Fitting a nanobody to a DUF1284 protein from Clostridium

The site posed a problem of mixed chemistry. Its loops and short helical stretches placed positive and negative charges beside aromatic and aliphatic side chains, so a binder had to cover greasy surface without leaving polar groups stranded. The target was a DUF1284 domain-containing protein from Clostridium sp., possibly a single domain of it, and the binder was a 118-residue nanobody. Every structure and outcome here was computed, and none was measured in an assay.

Target sequence: IHMIKLRPHHIMCLKFFKGVGYSDEFTKNMAQIHSTLVNGDEVISLVNGDDNICSKCPSLKNGICDSEENVSLLDRGALEALSIKTGHEYRYNDLASHRDKVLDKALHGKICSTCQWYKEGVCRL

Starting nanobody: QVQLVQSGGGLVQAGGSLRLSCAASVRIDDILLRGWYRQAPGKQRELVADIFKNGAIEYADSGKGRFTISRDNAKNTVYLQMNRLKPEDTAVYYCHALVRLEGLQTAWGQGTQVTVSS

A model of the two together, with the target as the first chain:
């Protein structure tokens, strides 16, 4: 079984994914994962640290992101905002529905305000 | 380093149309998104429309249904077609691009005045 692993803040990023990313390889991988999750009925594993999206990120080195301090803050914000726990499995469509129900502009900024993509206007409601 | 050269704009009567153009100097593969912001006197700069590398498009509510963003990748140019213009559309229009080179960079065009008379 090849369950997709996601770190918490990537639940947010998948909502706003517009085909842009850190490299062409990263973007292709994220697009494939996004398509699988949106078009399917997948169960995902919510994990600490690097996940299947990270696996093709040019900033991932020895399992740790160059910006891990910042991305860990994003993860903590997502966990709190969405009331989810790492180490658990979730049906992605249920997570996405819950996220969309609770998300507004204020909460989006609370979770993502330190993210470069958010700051540059890629991710906005 | 990144240059965005705008053309179009000018004075038009209410109900009229204008087409803005913005050509980029950087390779198209390095451009993550492009689009248009505008700034009316005494107001903050606001989004008008963006088009992303994968073709996704976002419009601000103020121009939705009247404005159309498009691109010609062969000419490395993005266009804003503005129809049914209203006096409240009067502003300086700036094209912008988010570019991935040695990091993320935002580049801005020089701005072009659009004036819509009643």
């Amino acid at each position: 079984i090849h369950m997709i692993k996601l770190r918490p803040h990537h639940i947010m990023c998948l909502k706003f994914f517009k085909g842009v990313g850190y490299s062409d390889e990263f973007t292709k991988n994220m697009a494939q994962i996004h398509s699988t999750l949106v078009n399917g009925d997948e169960v995902i594993s919510l994990v600490n640290g690097d996940d299947n999206i990270c696996s093709k990120c040019p900033s991932l080195k020895n399992g740790i992101c160059d910006s891990e301090e910042n991305v860990s803050l994003l993860d903590r914000g997502a966990l709190e905002a969405l009331s989810i726990k790492t180490g658990h499995e979730y049906r992605y469509n249920d997570l996405a529905s819950h996220r969309d129900k609770v998300l507004d502009k204020a909460l989006h900024g609370k979770i993502c305000s330190t993210c470069q993509w958010y700051k540059e206007g890629v991710c906005r409601l | 380093q990144v240059q965005l050269v705008q053309s179009g704009g000018g004075l038009v009567q209410a109900g009229g149309s204008l087409r803005l153009s913005c050509a980029a100097s950087v390779r198209i593969d390095d451009i993550l998104l492009r689009g248009w912001y505008r700034q009316a006197p005494g107001k903050q700069r606001e989004l008008v429309a963006d088009i992303f590398k994968n073709g996704a498009i976002e419009y601000a509510d103020s121009g939705k249904g009247r404005f159309t963003i498009s691109r010609d990748n062969a000419k490395n140019t993005v266009y804003l077609q503005m129809n049914r213009l209203k006096p409240e559309d009067t502003a300086v229009y700036y094209c912008h691009a988010l570019v991935r080179l040695e990091g993320l960079q935002t580049a801005w065009g020089q701005g072009t005045q659009v004036t819509v008379s009643s």

Numbering ran sequentially along each chain and followed no antibody scheme. All swaps were in the binder, and each variant was made from the running best and compared with it.

L32P/D50N reduced predicted binding. In the starting design, Leu32 in CDR1 lay against the target's Val20 and Trp117, while Asp50 in CDR2 formed a salt bridge with the target's Arg124. The variant gave no reliable pose. Proline restricts the backbone and asparagine lacks the charge, so either could have been responsible.

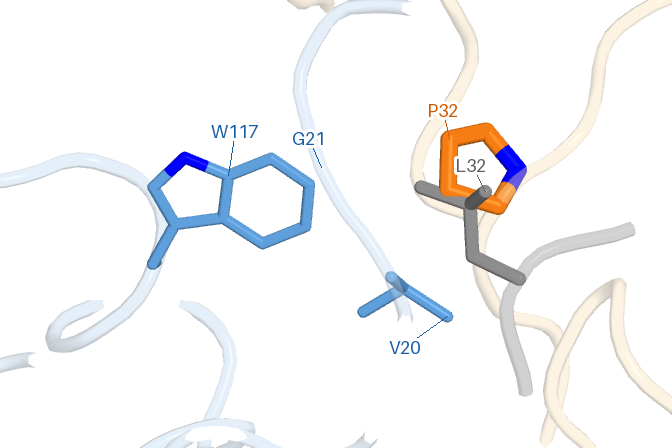
L32P beside target Val20, Gly21 and Trp117, with the old side chain in gray, the new one in orange and target residues in blue. Each close-up shows one of several predicted models, with close polar atoms joined by dashes; only those that persist from model to model count as bonds in the text.

L32N/K53Q/T106N ranked lower. It put an amide in place of the hydrophobic Leu32, removed the charge with which Lys53 in CDR2 paired with target Asp24, and replaced Thr106 in CDR3, which had hydrogen-bonded to target Glu120. The complex could not be modelled with confidence, and the three effects could not be separated.

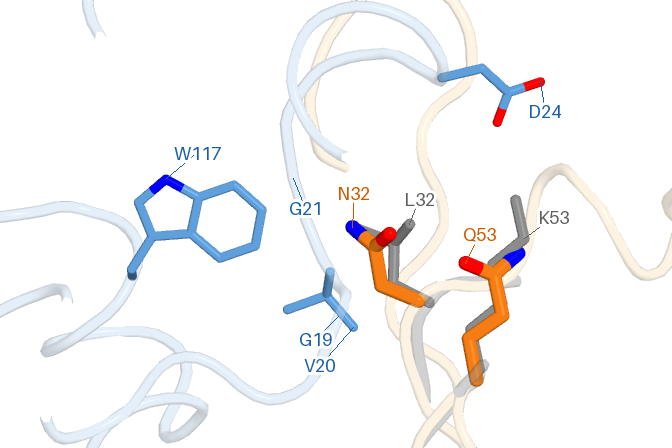
L32N and K53Q with target Gly19, Val20, Gly21, Asp24 and Trp117.

With R100G, predicted affinity fell. Arg100 in CDR3 had made a hydrogen bond to the backbone of target Gly21, rested on Tyr22 and Ser23, and formed a salt bridge with Asp24. Glycine offered no side chain and probably loosened the loop, and no dependable pose emerged.

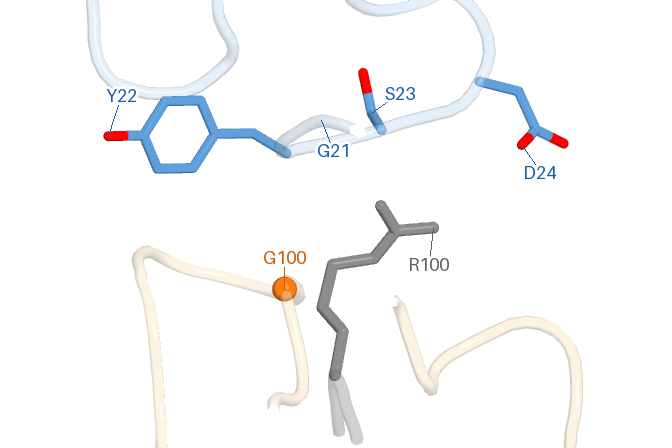
R100G near target Gly21, Tyr22, Ser23 and Asp24.

N54S improved predicted binding. Asn54 in CDR2 had hydrogen-bonded to the backbone of target Lys18. Serine kept that bond and also settled against Gly19, suggesting that a shorter polar side chain let the two loops fit more closely. This variant became the running best.

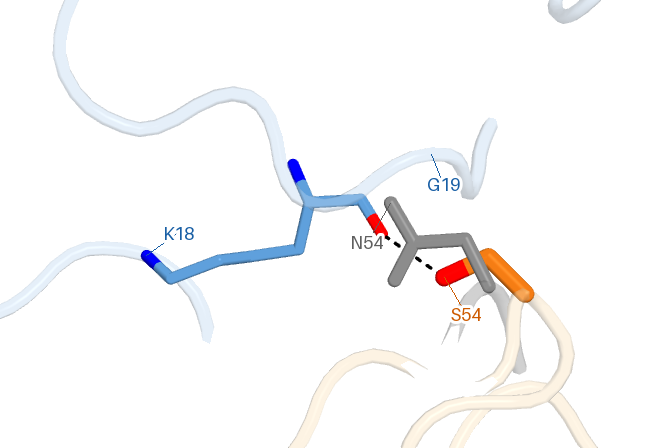
N54S beside target Lys18 and Gly19.

L33Y was predicted to impair binding. In the running best, Leu33 in CDR1 only grazed target Val122. A larger ring might have reached further, but the variant had no trustworthy pose, so contacts could not explain the loss.

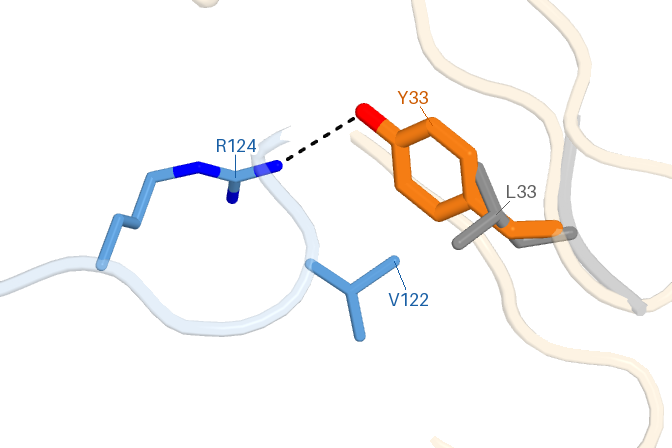
L33Y with target Val122 and Arg124.

F52H/S54P/L104N ranked far lower. Phe52 in CDR2 had covered target Lys18 and Val20, and Leu104 in CDR3 had lain on target Gln116 and Trp117. Both became more polar, while proline removed the hydroxyl of Ser54. No convincing pose remained, and any of these changes could have contributed.

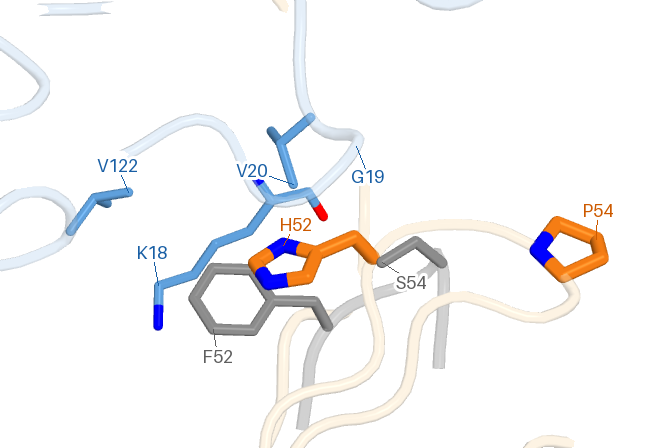
F52H and S54P with target Lys18, Gly19, Val20 and Val122.

Predicted affinity rose with L32V/A56I/T106S. Val32 kept leucine's contacts with target Val20 and Trp117, and Ser106 kept the hydrogen bond to Glu120. In CDR2, Ala56 had hardly reached target Lys18, whereas isoleucine packed against it, plausibly using the lysine's hydrocarbon stem as a greasy surface. Framework Leu47 lost its contact with target Arg124. No swap could be credited alone, and all three were carried forward.

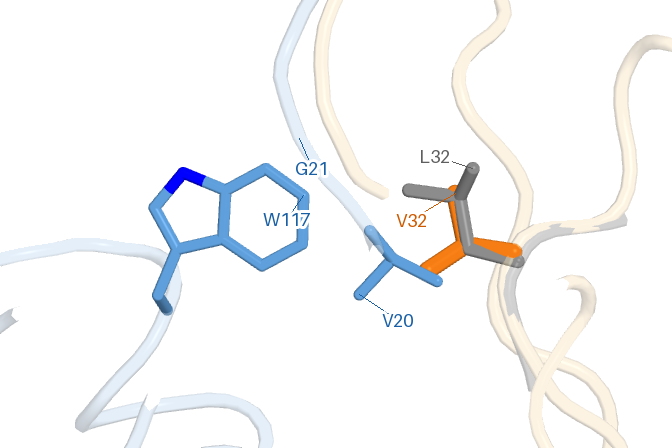
L32V beside target Val20, Gly21 and Trp117.

L33F lowered predicted affinity. Phenylalanine turned leucine's glancing contact with target Val122 into fuller packing, while the binder's Tyr37 gained a hydrogen bond to target Arg124 and Leu47 returned to that residue. These gains did not explain the result, and showed that added contacts need not mean a higher rank.

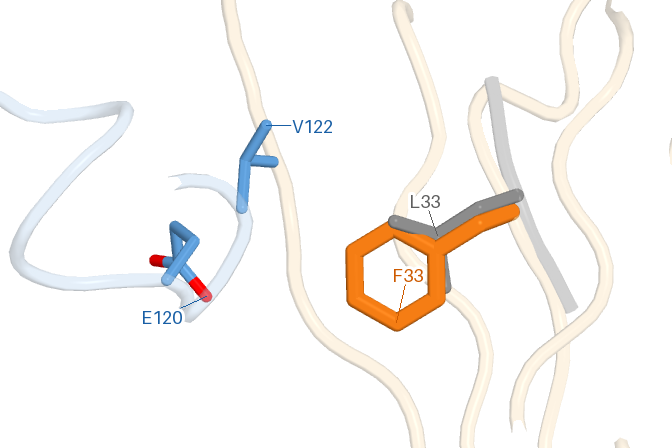
L33F near target Glu120 and Val122.

L33M/S54L/L104I sharply reduced predicted binding. Met33 packed on target Val122, and Ile104 retained the contacts with Gln116 and Trp117. Leu54 still met target Gly19, but the hydrogen bond to the Lys18 backbone was gone. That was the clearest visible loss, although the other swaps could have shared the cost.

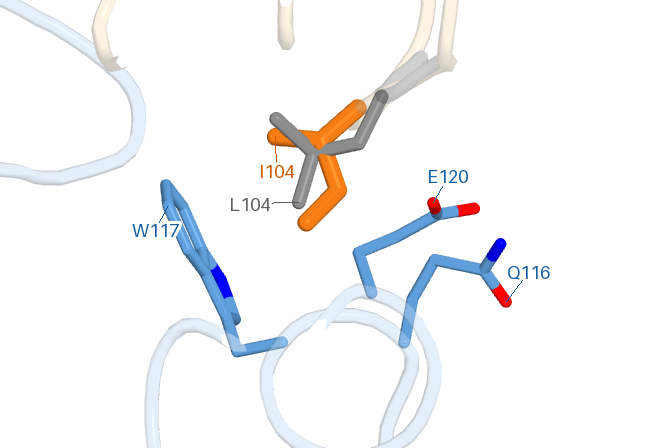
L104I with target Gln116, Trp117 and Glu120.

For F52P/L104R, predicted affinity fell steeply. Proline removed the ring that had covered target Lys18 and Val20, and arginine brought a charge to where leucine had met Gln116 and Trp117. The pose was too uncertain to read, but disrupting two hydrophobic contacts at once was a plausible cause.

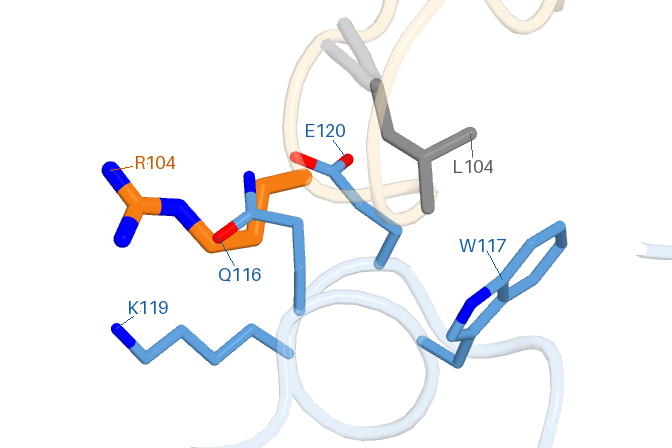
L104R, laid onto the earlier design's pose, with target Gln116, Trp117, Lys119 and Glu120.

D50L/S54D also ranked much lower, with no reliable pose. Leucine could not continue Asp50's salt bridge with target Arg124. Aspartate at binder position 54 put a charge beside the backbone of target Lys18 and Gly19, where serine's hydroxyl could either donate or accept a hydrogen bond and a carboxylate could only accept.

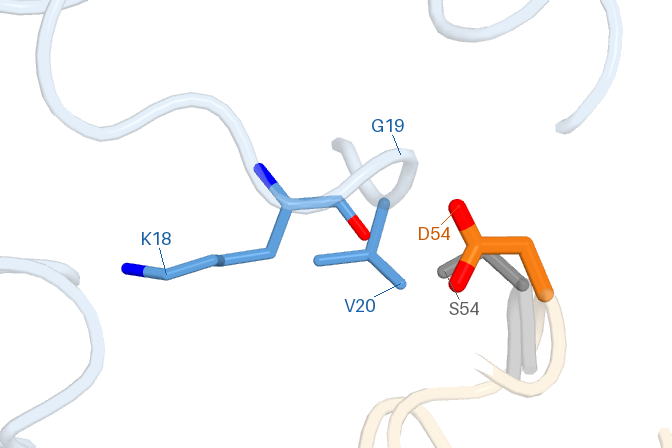
S54D, laid onto the earlier design's pose, with target Lys18, Gly19 and Val20.

D50L alone reduced predicted binding. The salt bridge with target Arg124 disappeared, and leucine merely brushed Gly121, which supported a need for an acid here. The loss was smaller than in the previous variant, implying that S54D had added a penalty of its own.

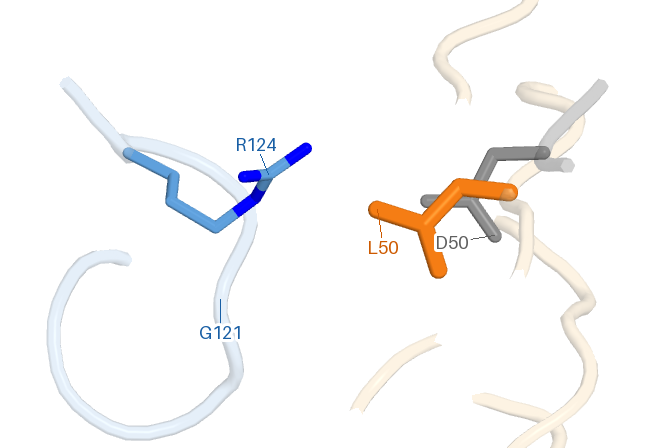
D50L with target Gly121 and Arg124.

L33Y/R100P was predicted to improve binding. Tyr33 packed on target Val122, which leucine had scarcely met. Pro100 gave up arginine's bonds to target Gly21 and Asp24 and its contact with Ser23, and rested on Tyr22 instead. Elsewhere, the binder's His96 gained packing and a hydrogen bond with target Glu120, and its Leu98 gained contact with Trp117. Proline may have held CDR3 in a useful shape, which glycine could not do. L33Y had ranked lower on its own in an earlier background, so its effect seemed to depend on context, and R100P was never isolated. The pair entered the running best.

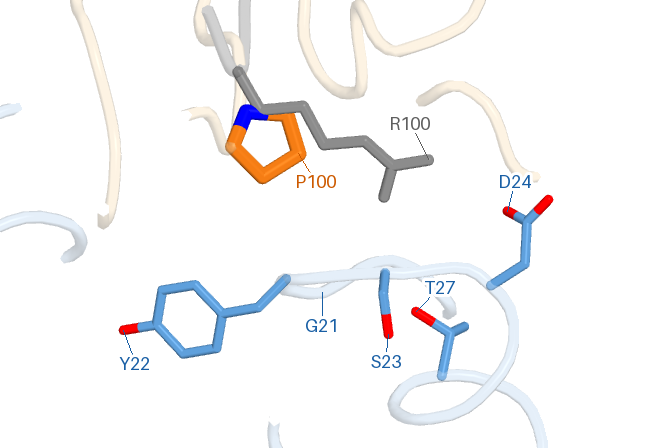
R100P near target Gly21, Tyr22, Ser23, Asp24 and Thr27.

F52L/E58R/L104F greatly reduced predicted binding. By then Phe52 spanned target Lys18, Val20 and Val122, and Glu58 in CDR2 formed salt bridges with both Lys18 and Arg124. Reversing that charge would be expected to cause repulsion. However, the variant also shrank residue 52 and enlarged residue 104 beside target Gln116 and Trp117, and it yielded no credible pose to distinguish these effects.

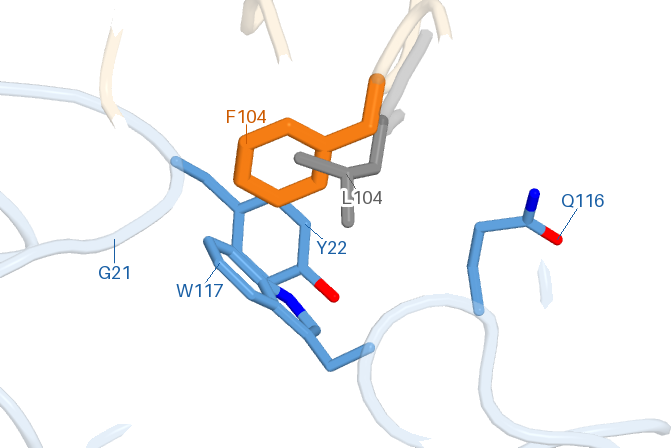
L104F, laid onto the earlier design's pose, with target Gly21, Tyr22, Gln116 and Trp117.

With D50E/F52Y/K53V, predicted affinity dropped markedly. Glu50 kept the salt bridge with target Arg124, and Tyr52 kept all of phenylalanine's partners. Val53 lost the salt bridge with target Asp24 and only skimmed Gly19 and Val20. The binder's Tyr33 and Leu98 also lost their contacts with Val122 and Trp117, respectively. The missing charge was a likely contributor, though the two longer side chains may have shifted the fit.

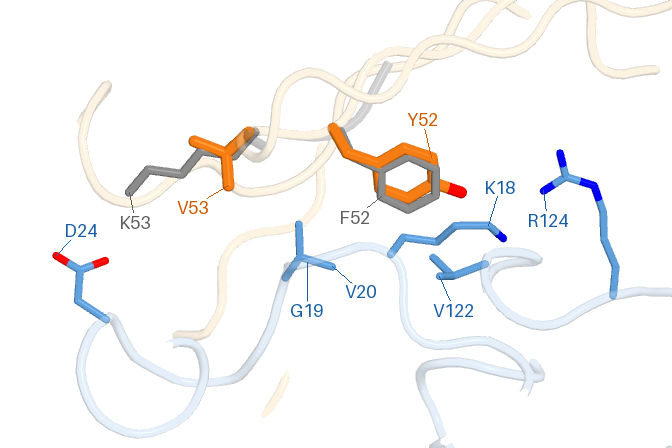
F52Y and K53V with target Lys18, Gly19, Val20, Asp24, Val122 and Arg124.

F52D/I56Q/G103V ranked far below the running best. Polar side chains replaced Phe52 and Ile56, both of which had covered target Lys18, and valine added bulk in CDR3 where Gly103 had lightly touched target Tyr22. No pose was dependable. Any attraction between the new aspartate and the lysine was apparently too little to offset the other effects.

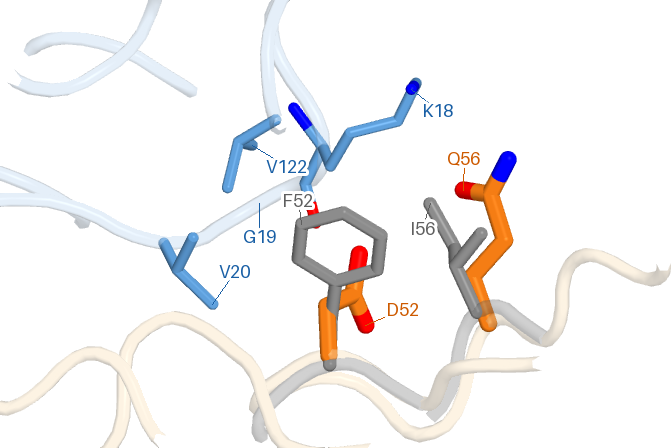
F52D and I56Q, laid onto the earlier design's pose, with target Lys18, Gly19, Val20 and Val122.

K53Y/S54T was predicted to impair binding severely. Thr54 preserved serine's hydrogen bond to the target's Lys18 backbone and its contact with Gly19. Tyr53 lost the salt bridge with target Asp24 and made only slight contact with Val20. This again pointed to the charge at position 53, although threonine's extra methyl group was not tested separately.

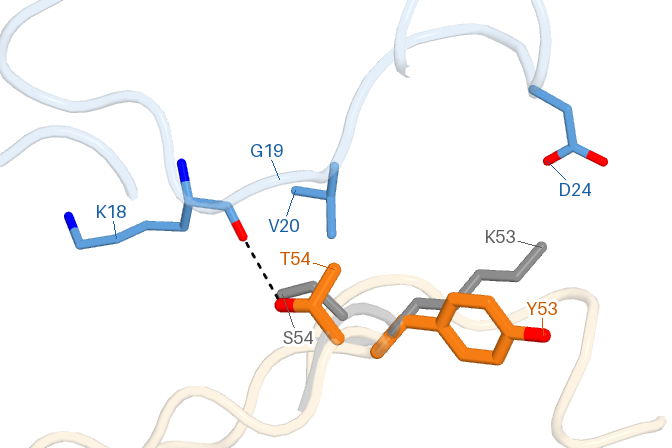
S54T and K53Y with target Lys18, Gly19, Val20 and Asp24.

K53R left predicted binding essentially unchanged. Arginine formed the salt bridge with target Asp24 just as lysine had, suggesting that the positive charge mattered more than the group carrying it. The running best kept Lys53.

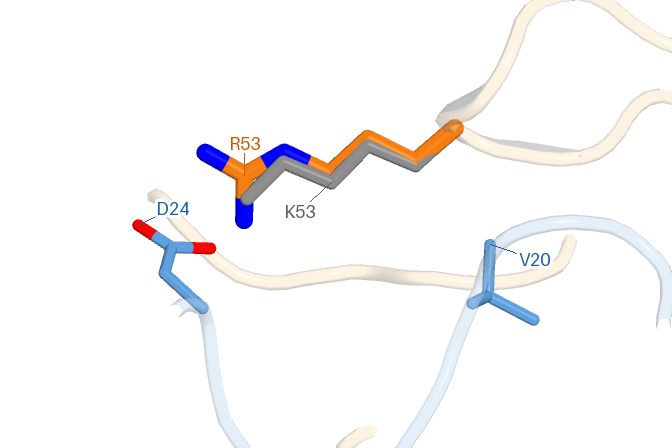
K53R beside target Val20 and Asp24.

The best design overall carried L32V/L33Y/N54S/A56I/R100P/T106S. It ranked far higher than the start, and its interface was predicted with moderate confidence.

Final nanobody: QVQLVQSGGGLVQAGGSLRLSCAASVRIDDIVYRGWYRQAPGKQRELVADIFKSGIIEYADSGKGRFTISRDNAKNTVYLQMNRLKPEDTAVYYCHALVPLEGLQSAWGQGTQVTVSS

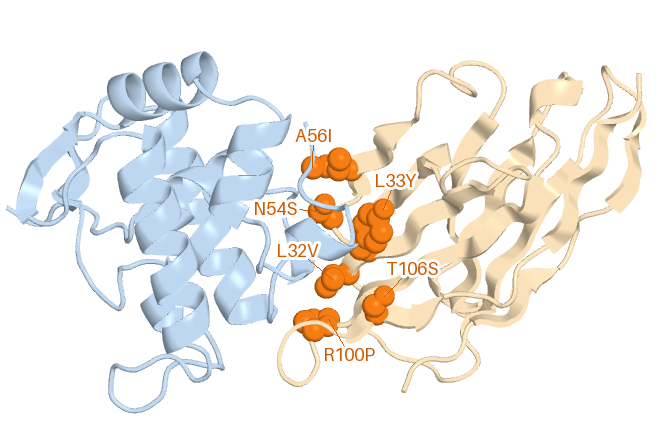
The whole final complex, with the target in pale blue, the binder in pale orange and side chains that differ from the start as orange spheres.

The predictions favored a binder that matched the target's charges from CDR2. Asp50 faced target Arg124, Glu58 bridged Lys18 and Arg124, and either lysine or arginine at 53 met Asp24. A small polar residue at 54, with serine the best of those tried, suited the target backbone at Lys18 and Gly19. On the CDR3 side, His96 and Ser106 supplied hydrogen bonds to target Glu120.

Around these polar contacts, the models favored closely fitted hydrophobic side chains. Phe52 lay across target Lys18, Val20 and Val122, with Ile56 also on Lys18 and Leu47 on Arg124. Val32, Leu98 and Leu104 gathered around target Trp117. Tyr33 on target Val122 and Pro100 on Tyr22 were favored as a pair, whereas an aromatic at 33 alone or glycine at 100 ranked lower. The predictions argued against removing or reversing the charges at 50, 53 and 58, placing leucine, proline or aspartate at 54, or replacing Phe52 or Leu104, although most of that evidence came from combined swaps.